Fitting a minibinder to a peptidase E-like protein

The starting design is a 76-residue minibinder that lays two strands alongside strands of its target, a peptidase E-like protein from Clostridiaceae, and rests two helices against the neighbouring surface. All structures and outcomes here are computed, and none comes from an assay.

The target sequence: MVRNADVLWLAGGDTPTQFAYLESYGLIPCIREQKGVIIGMSAGSINMTKTAVCTLTCEHDELKIYEALGLVEFSVEPHFDKYNITKELLMISRKYPLHGICDDGAIICTNDSTSYIGDVFLIDRGHVTRV

The starting binder: SKKIYILISDPSAATEEGIVVAKRKDGEEPEIDERLARRLARALVRLVKRYRKEGRKPPQLSDFMEAIKEELEREE

Predicted complex (target, then binder):
């Protein structure tokens, strides 16, 4: 049997439900050990983080925070609208800094570096800066 | 061995959910570096932008996977 996943894709959907599936199927260690490229989209990008922050701004049913895959050390806010920064995001950022990923944005992490494409913002302690 | 993580937004409620594994048919591990990772990320973002500009529904998972496959097969 050949295991040769060049790309692992964590798609969208309900963020905490996706993570519960990963746990229930014992997939967490496999994903952490996966070589090649892991791509997270929306819910998938949140679950790739060390601290998953599921916000009402990002249209979750409730604010929920939990320890997730830990592939990257930072937390993210996908669907970030740089023209409409909510009080929720500012308040959460006082405890959990967030990288706001706009629809034209991406974050790329390797062993050695973090880099950005398009519009990505750091939301930290109530301040928003473009990275 | 390098691990590469790409985090993106889905600009719409993509209808496909869950976990999808994409792999190359020839079974060889690709040489993956930061340059390829940037190409992949740009391709995904560009696909989203193109569909939006054309007034189309957002790309589906299959559209993203095709874009990834094309980049993995492209030289340089």
């Amino acid at each position: 049997m050949v295991r040769n996943a060049d790309v692992l894709w964590l798609a969208g959907g309900d963020t905490p439900t996706q993570f519960a599936y990963l746990e229930s199927y014992g997939l967490i260690p496999c994903i952490r050990e996966q070589k090649g490229v892991i791509i997270g989209m929306s819910a998938g990008s949140i679950n790739m983080t060390k601290t998953a922050v599921c916000t009402l701004t990002c249209e979750h049913d409730e604010l929920k925070i939990y320890e997730a895959l830990g592939l990257v050390e930072f937390s993210v806010e996908p669907h970030f609208d740089k023209y409409n920064i909510t009080k929720e995001l500012l308040m959460i950022s006082r405890k959990y800094p967030l990288h706001g990923i706009c629809d034209d944005g991406a974050i790329i992490c390797t062993n050695d570096s973090t880099s950005y494409i398009g519009d990505v913002f750091l939301i930290d302690r109530g301040h928003v800066t473009r990275v | 061995s390098k691990k590469i993580y790409i985090l993106i937004s889905d600009p719409s409620a993509a209808t496909e959910e869950g976990i999808v594994v994409a792999k190359r048919k020839d079974g060889e591990e690709p040489e993956i570096d930061e340059r390829l990772a940037r190409r992949l990320a740009r391709a995904l973002v560009r696909l989203v932008k193109r569909y939006r500009k054309e007034g189309r529904k957002p790309p589906q998972l299959s559209d993203f996977m095709e874009a990834i496959k094309e980049e993995l097969e492209r030289e340089e």

The binder's first strand, Ile4 to Ser9, pairs with the target's backbone around Ile38 and Ile107. Its second, Ile19 to Ala22, runs along target Asp6 to Trp9, and both helices reach that tryptophan. Each mutant carries replacements in the incumbent, the best binder so far, and is judged against it. Only improvements are carried forward.

Would the L7P/E29I mutant bind more weakly than the starting design, or more strongly? More weakly, the prediction says. Leu7 nestles among target Ser45, Met48, Val72 and Phe74 and hydrogen-bonds to the backbone of target Ile107. Proline, which has no backbone NH to donate, gives all this up, and nearby backbone bonds go too. Position 29 makes no lasting contact either way, so proline is the likelier culprit.

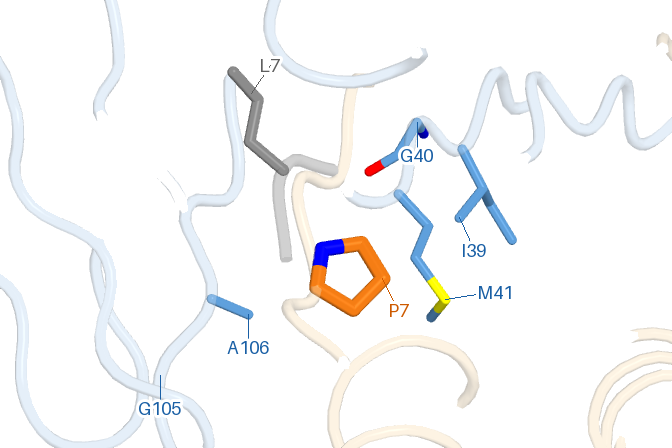
L7P near target Gly40 and Ala106, with the old binder laid onto the new pose, the old side chain gray, the new one orange and target residues blue. Each close-up shows one of several predicted models, with close polar atoms joined by dashes; some don't hold up in repeat predictions, and the text doesn't count them.

What verdict would you give I6L/V20F/E34Q? Unfavourable; predicted binding goes down. Leu6 keeps the strand pairing but loses target Val37, and binder Ile4 loses its bond to target Gly36. Phe20 adds contact with target Trp9 and Ala11, while Gln34 does what glutamate did. The added packing may not repay a poorer fit in the first strand.

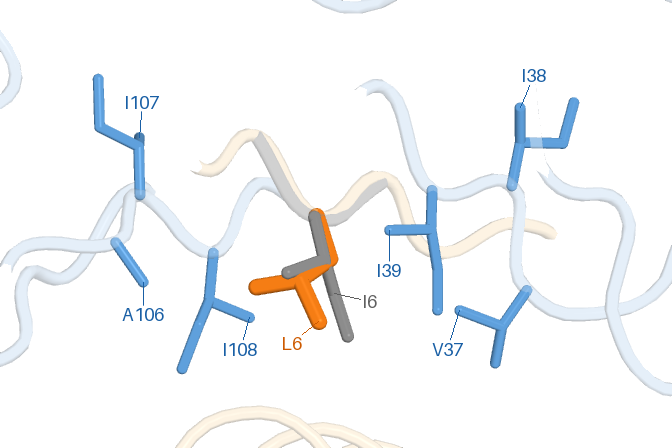
I6L beside target Val37, Ile38 and Ile39.

Good or bad for binding: I4Y/Y5R/T15A? Good, as modelled, and this becomes the incumbent. Tyr4 trades target Gly36 and Val37 for Thr110. Arg5 still lies against target Ile38, Met48, Leu71 and Val72, its long carbon stem presumably standing in for the ring. Loop position 15 stays clear of the target, and binder Glu29 gains a salt bridge to target Lys35. No single replacement can claim the gain.

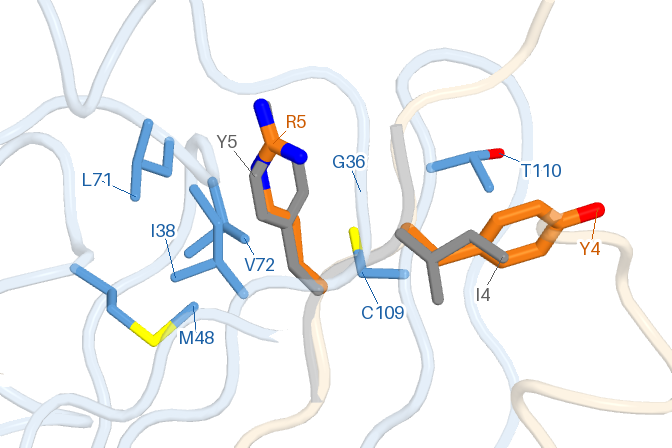
Y5R and I4Y with target Ile38, Met48, Cys109 and Thr110.

Would R5E/L7Q/P11R/E28Y be a gain or a loss? A large predicted loss. No reliable pose emerges, so there are no new contacts to read. Loop residues Pro11 and Glu28 only graze the target, which casts suspicion on the charged Glu5 and polar Gln7, both placed in largely greasy surroundings.

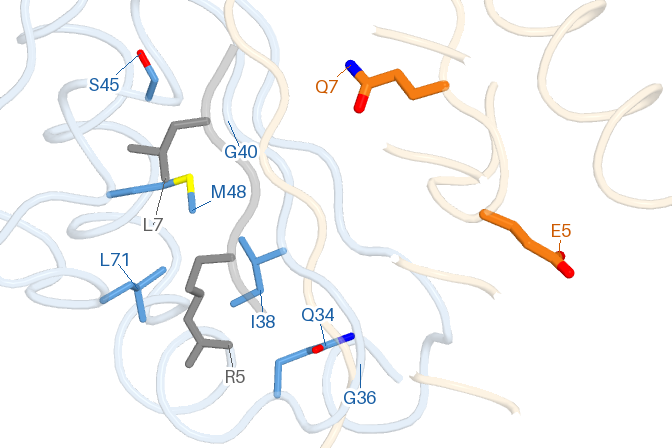
L7Q and R5E laid onto the earlier design's pose, near target Ile38, Ser45 and Met48.

Is binding preserved, improved or reduced following Y4S/S9T/P30E? Sharply reduced, by prediction. Little Ser4 no longer reaches target Thr110, and Glu30 abandons the loop's contact with target Lys35 and Gly36. Thr9 gains contacts around target His79, but these apparently cannot offset the losses.

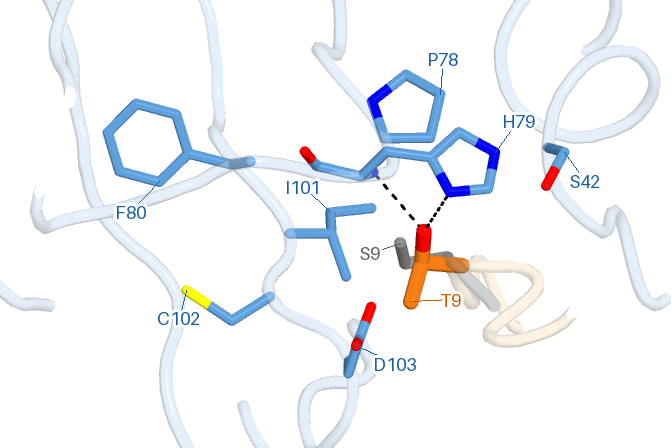
S9T among target Pro78, His79, Ile101 and Asp103.

Would Y4V/V45T bind more weakly or more strongly? Far more weakly, in the model, which finds no convincing placement. Valine shortens the side chain that meets target Thr110, and threonine puts a polar, less helix-friendly residue opposite target Asp104. Either could hurt, though the old contacts hardly explain so large a fall.

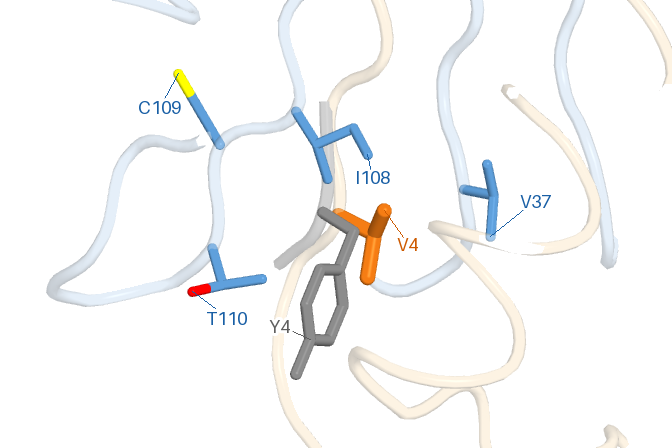
Y4V near target Val37 and Thr110.

What is your verdict on S12A/A22V? Favourable; computed binding goes up, and both replacements stay. Loop position 12 has no stable contact before or after, and Val22 keeps the backbone bonds to target Asp6 and Val7. Valine suits strands and may steady this one, where binder Val20 now packs against target Trp9.

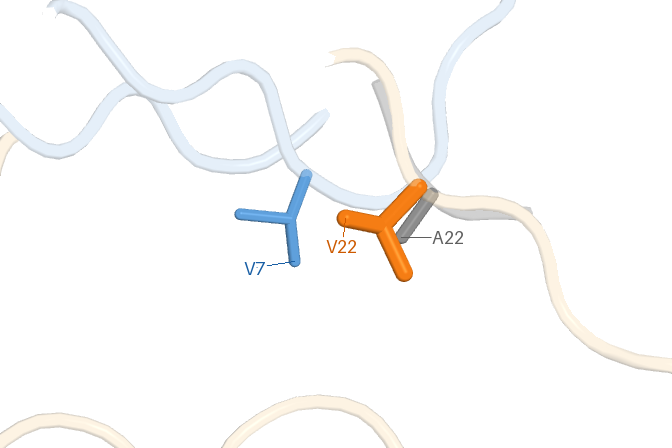
A22V beside target Val7.

Is L44M/M65V good or bad for binding? Bad, the model suggests. In the first helix, Met44 keeps target Trp9 but lets go of Ile39. In the second, Val65 falls short of the tryptophan that methionine reached. Thinner cover over that broad ring is a plausible cost.

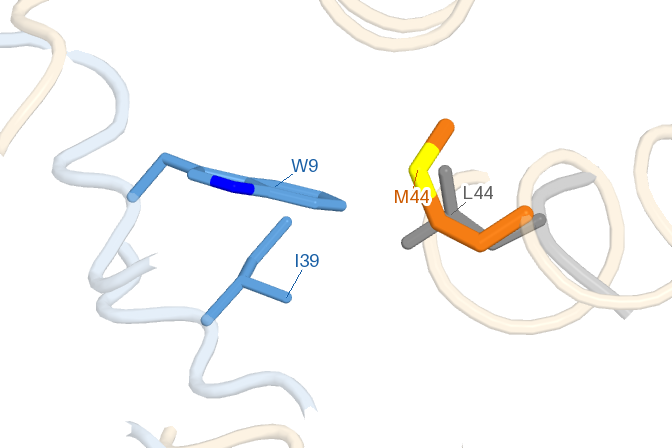
L44M with target Trp9 and Ile39.

Would V22F/K23R bring a gain or a loss? A loss, as computed. Phe22 keeps the strand pairing and leans on target Val7, but Arg23 merely touches target Asn4, where lysine made a hydrogen bond. Binder Met65 also leaves target Trp9, perhaps because the new ring disturbs the packing.

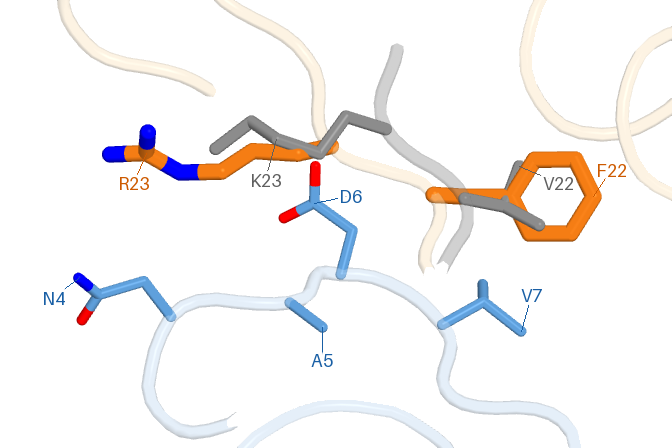
V22F and K23R along target Asn4 to Val7.

Does I19D/K23Q/R38Q/R52H preserve, improve or reduce binding? It greatly reduces predicted binding and leaves the pose uncertain. Ile19 sits among target Leu8, Leu10 and Leu22, an unwelcoming place for aspartate's charge. That is the leading suspect, although replacing Arg38 also risks the helix's hydrogen bond to target Ser115.

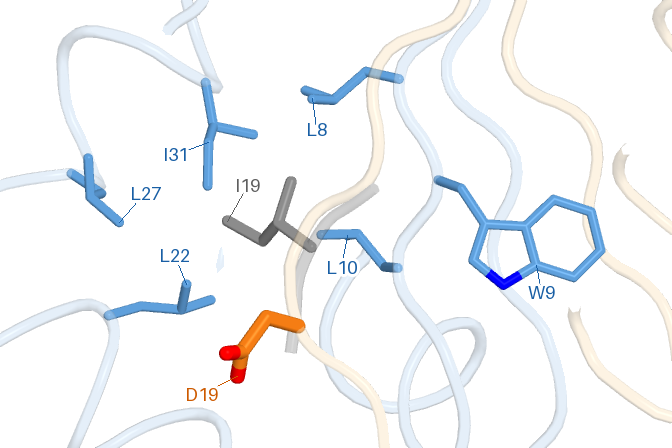
I19D among target Leu8, Leu10 and Leu22.

Would K3A/L7V/S9G/A41L make binding weaker or stronger? Much weaker is the prediction, again without a trustworthy pose. Val7 may underfill leucine's pocket, Gly9 lacks the hydroxyl that bonds to target His79 and Asp103, and Leu41 may crowd target Ile108. Their effects cannot be separated.

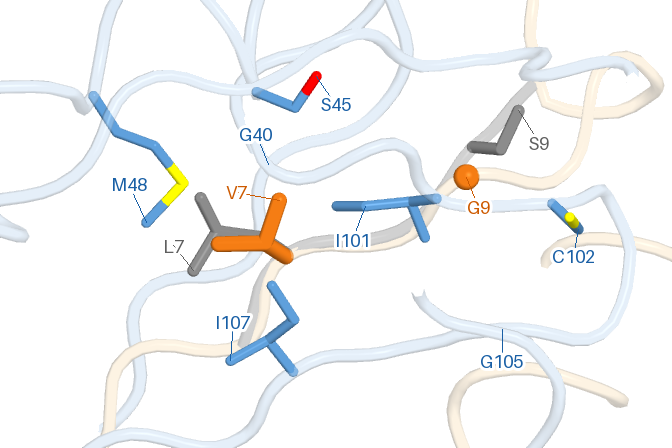
L7V and S9G near target Met48, Ile101 and Ile107.

What verdict does K23H/L72I deserve? Very unfavourable; modelled binding drops steeply. His23 hydrogen-bonds to target Asp6 instead of the Asn4 backbone, while Ile72 in the second helix keeps target Val7 and loses Asp6. These modest shifts do not account for the size of the drop.

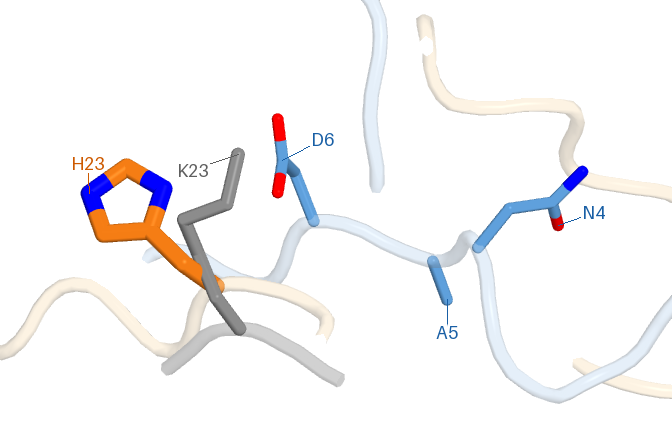
K23H beside target Asn4, Ala5 and Asp6.

Good or bad for binding: I8V/L44V? Good, by prediction, and the pair joins the incumbent. Val8 retains its backbone bonds and its contact with target Met41 and Ala106 but releases Trp9. Val44 keeps that tryptophan and releases target Ile39. Smaller side chains might relieve crowding, but the contacts alone do not explain the gain.

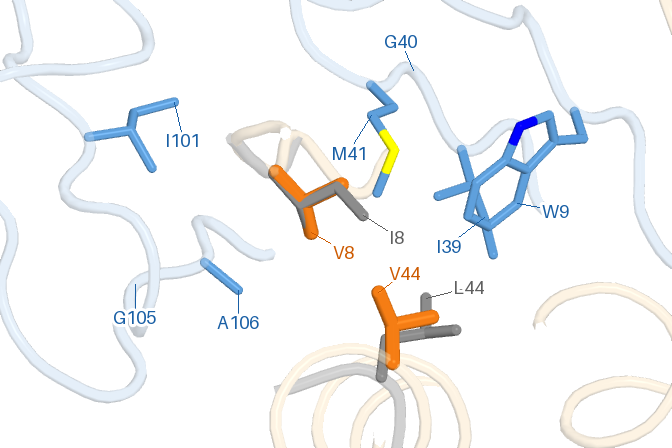
I8V and L44V around target Trp9, Ile39 and Met41.

Would K23R/E29R be a gain or a loss? Neither one, as modelled. These loop replacements give up the hydrogen bond to target Asn4 and the salt bridge to target Lys35. Binder Lys2 finds a salt bridge with target Asp112, which may compensate.

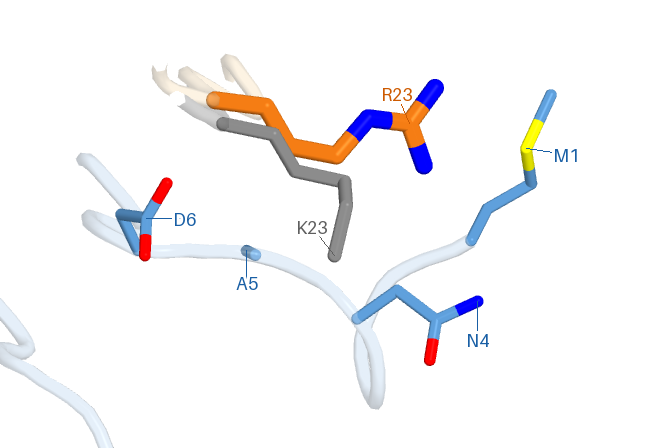
K23R near target Met1, Asn4 and Asp6.

Is binding preserved, improved or reduced after S1G/E17G/K49R? Preserved, in the prediction, so the incumbent stays. Position 1 has no settled contact, and position 17 only brushes the target loop around Gly12. Arg49 adds a salt bridge to target Asp104 without evident benefit.

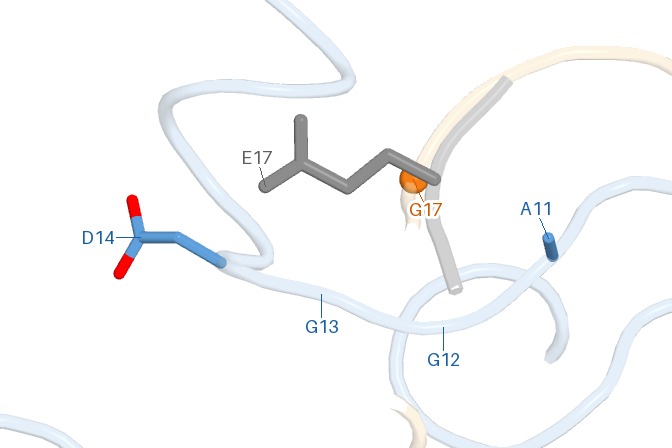
E17G beside target Ala11 to Asp14.

Would L7Y/V8L/V20W bind more weakly than the incumbent, or more strongly? Far more weakly, as computed. Tyr7 exchanges target Phe74 for Cys109, while Leu8 and Trp20 both press against target Trp9. Their backbone bonds survive, but binder Arg5 loses target Val72 and binder Ile19 loses target Leu10, suggesting that the extra bulk displaces neighbours.

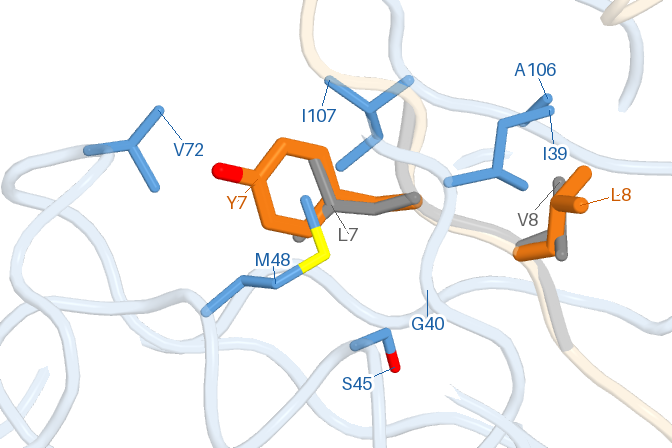
L7Y and V8L with target Ile39, Met48, Val72 and Ile107.

How would you judge L7V/E17I? Very unfavourable; expected binding falls a long way. Val7 touches target Ile101 but no longer reaches Val72 or Phe74. Ile17 gains contact with target Gly13, Gln18 and Tyr21, which seems poor compensation for a partly emptied pocket.

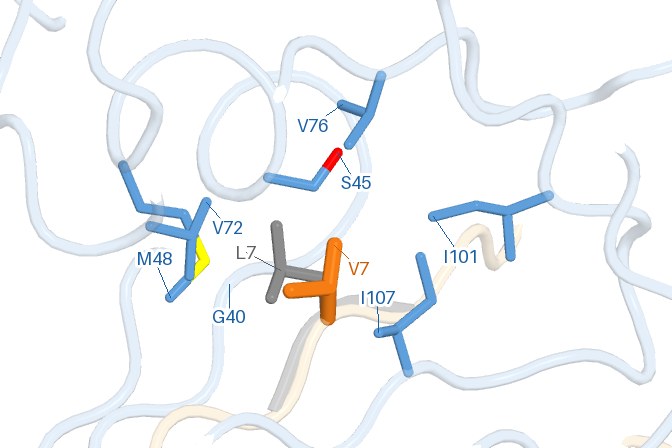
L7V among target Ser45, Met48, Val72 and Ile101.

Is I32N/V44M good or bad? Very bad for predicted binding. Polar Asn32 loses the loop's hold on target Gly36 and Val37. Met44 reaches target Ile39 as well as Trp9, but binder Ser9 slips from target Pro78 and Ile101. Lost hydrophobic contact, renewed crowding or both could be responsible.

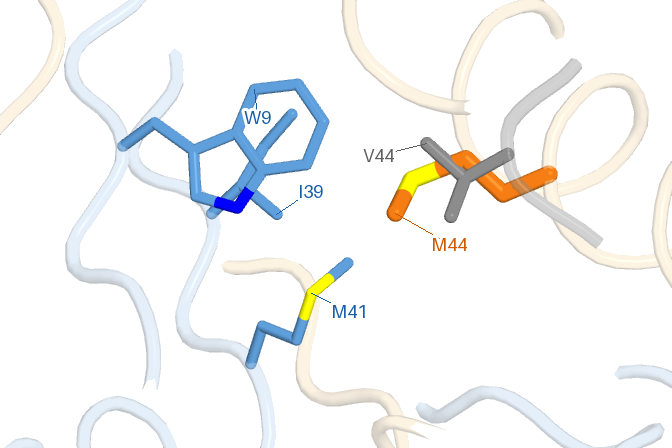
V44M near target Trp9, Ile39 and Met41.

Would K3R/D10A/E17G/E29R be a gain or a loss? A predicted gain, and the mutant becomes the incumbent. Arg3 hydrogen-bonds to target Arg32 and Asn111, despite the like charge of target Lys35 nearby. Arg29 leaves that lysine for a salt bridge with target Asp6 and bonds to the backbone of target Asn4 and Ala5. Ala10 keeps target Met41 but sheds its backbone bonds, and Gly17 remains peripheral. E17G and E29R each appeared in neutral mutants, so the benefit may depend on the other replacements or on the combination.

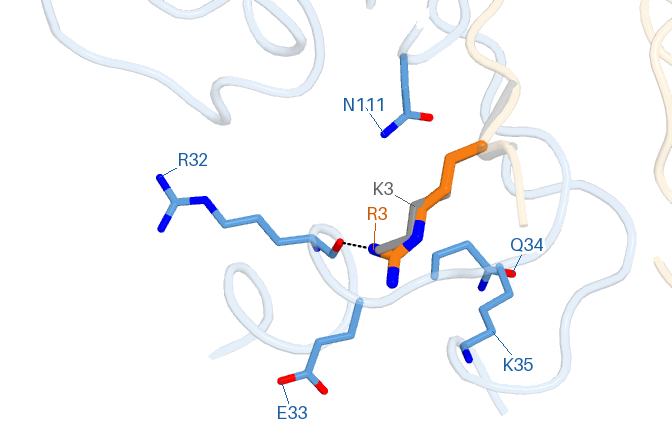
K3R beside target Arg32, Lys35 and Asn111.

This is the best design overall, predicted to bind far better than the start and with a confidently modelled interface. It combines I4Y/Y5R/T15A, S12A/A22V, I8V/L44V and K3R/D10A/E17G/E29R.

Its sequence: SKRYRILVSAPAAAAEGGIVVVKRKDGERPEIDERLARRLARAVVRLVKRYRKEGRKPPQLSDFMEAIKEELEREE

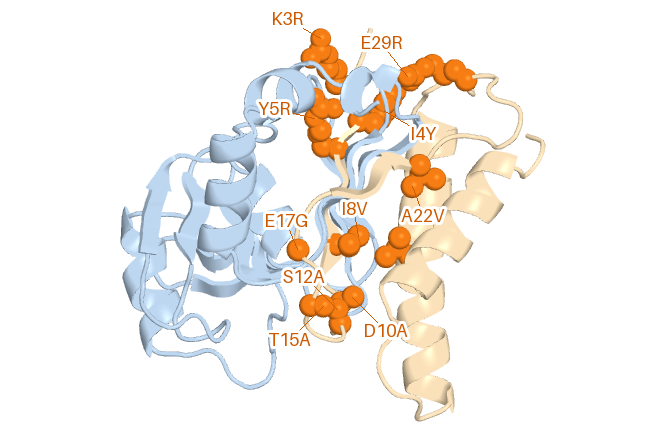
The whole final complex, with the target pale blue, the binder pale orange and side chains that differ from the start as orange spheres.

The predictions favour a binder whose two strands pair with the target's backbone and carry closely fitted side chains, though the grouped replacements make each preference an inference. The clearest is leucine at position 7, facing target Met48, Val72 and Phe74: every mutant with proline, glutamine, valine or tyrosine there fares worse. Around it, they favour Tyr4, a long side chain such as Arg5, Ile6, a compact Val8 and a hydrogen-bonding Ser9. The second strand does best with hydrophobic Ile19 against the target's leucines and valines at 20 and 22.

Beyond the strands, the favoured design covers target Trp9 with Val44, Leu61, Phe64, Met65 and Ile68, keeps Ile32 and Leu72, and offers arginines at 3 and 29 to polar groups at the edges. The things to avoid, on these predictions, are proline in the first strand, acidic residues against greasy patches, aromatic bulk at 7, 20 or 22, and methionine at 44. An extra contact or salt bridge does not by itself promise better predicted binding.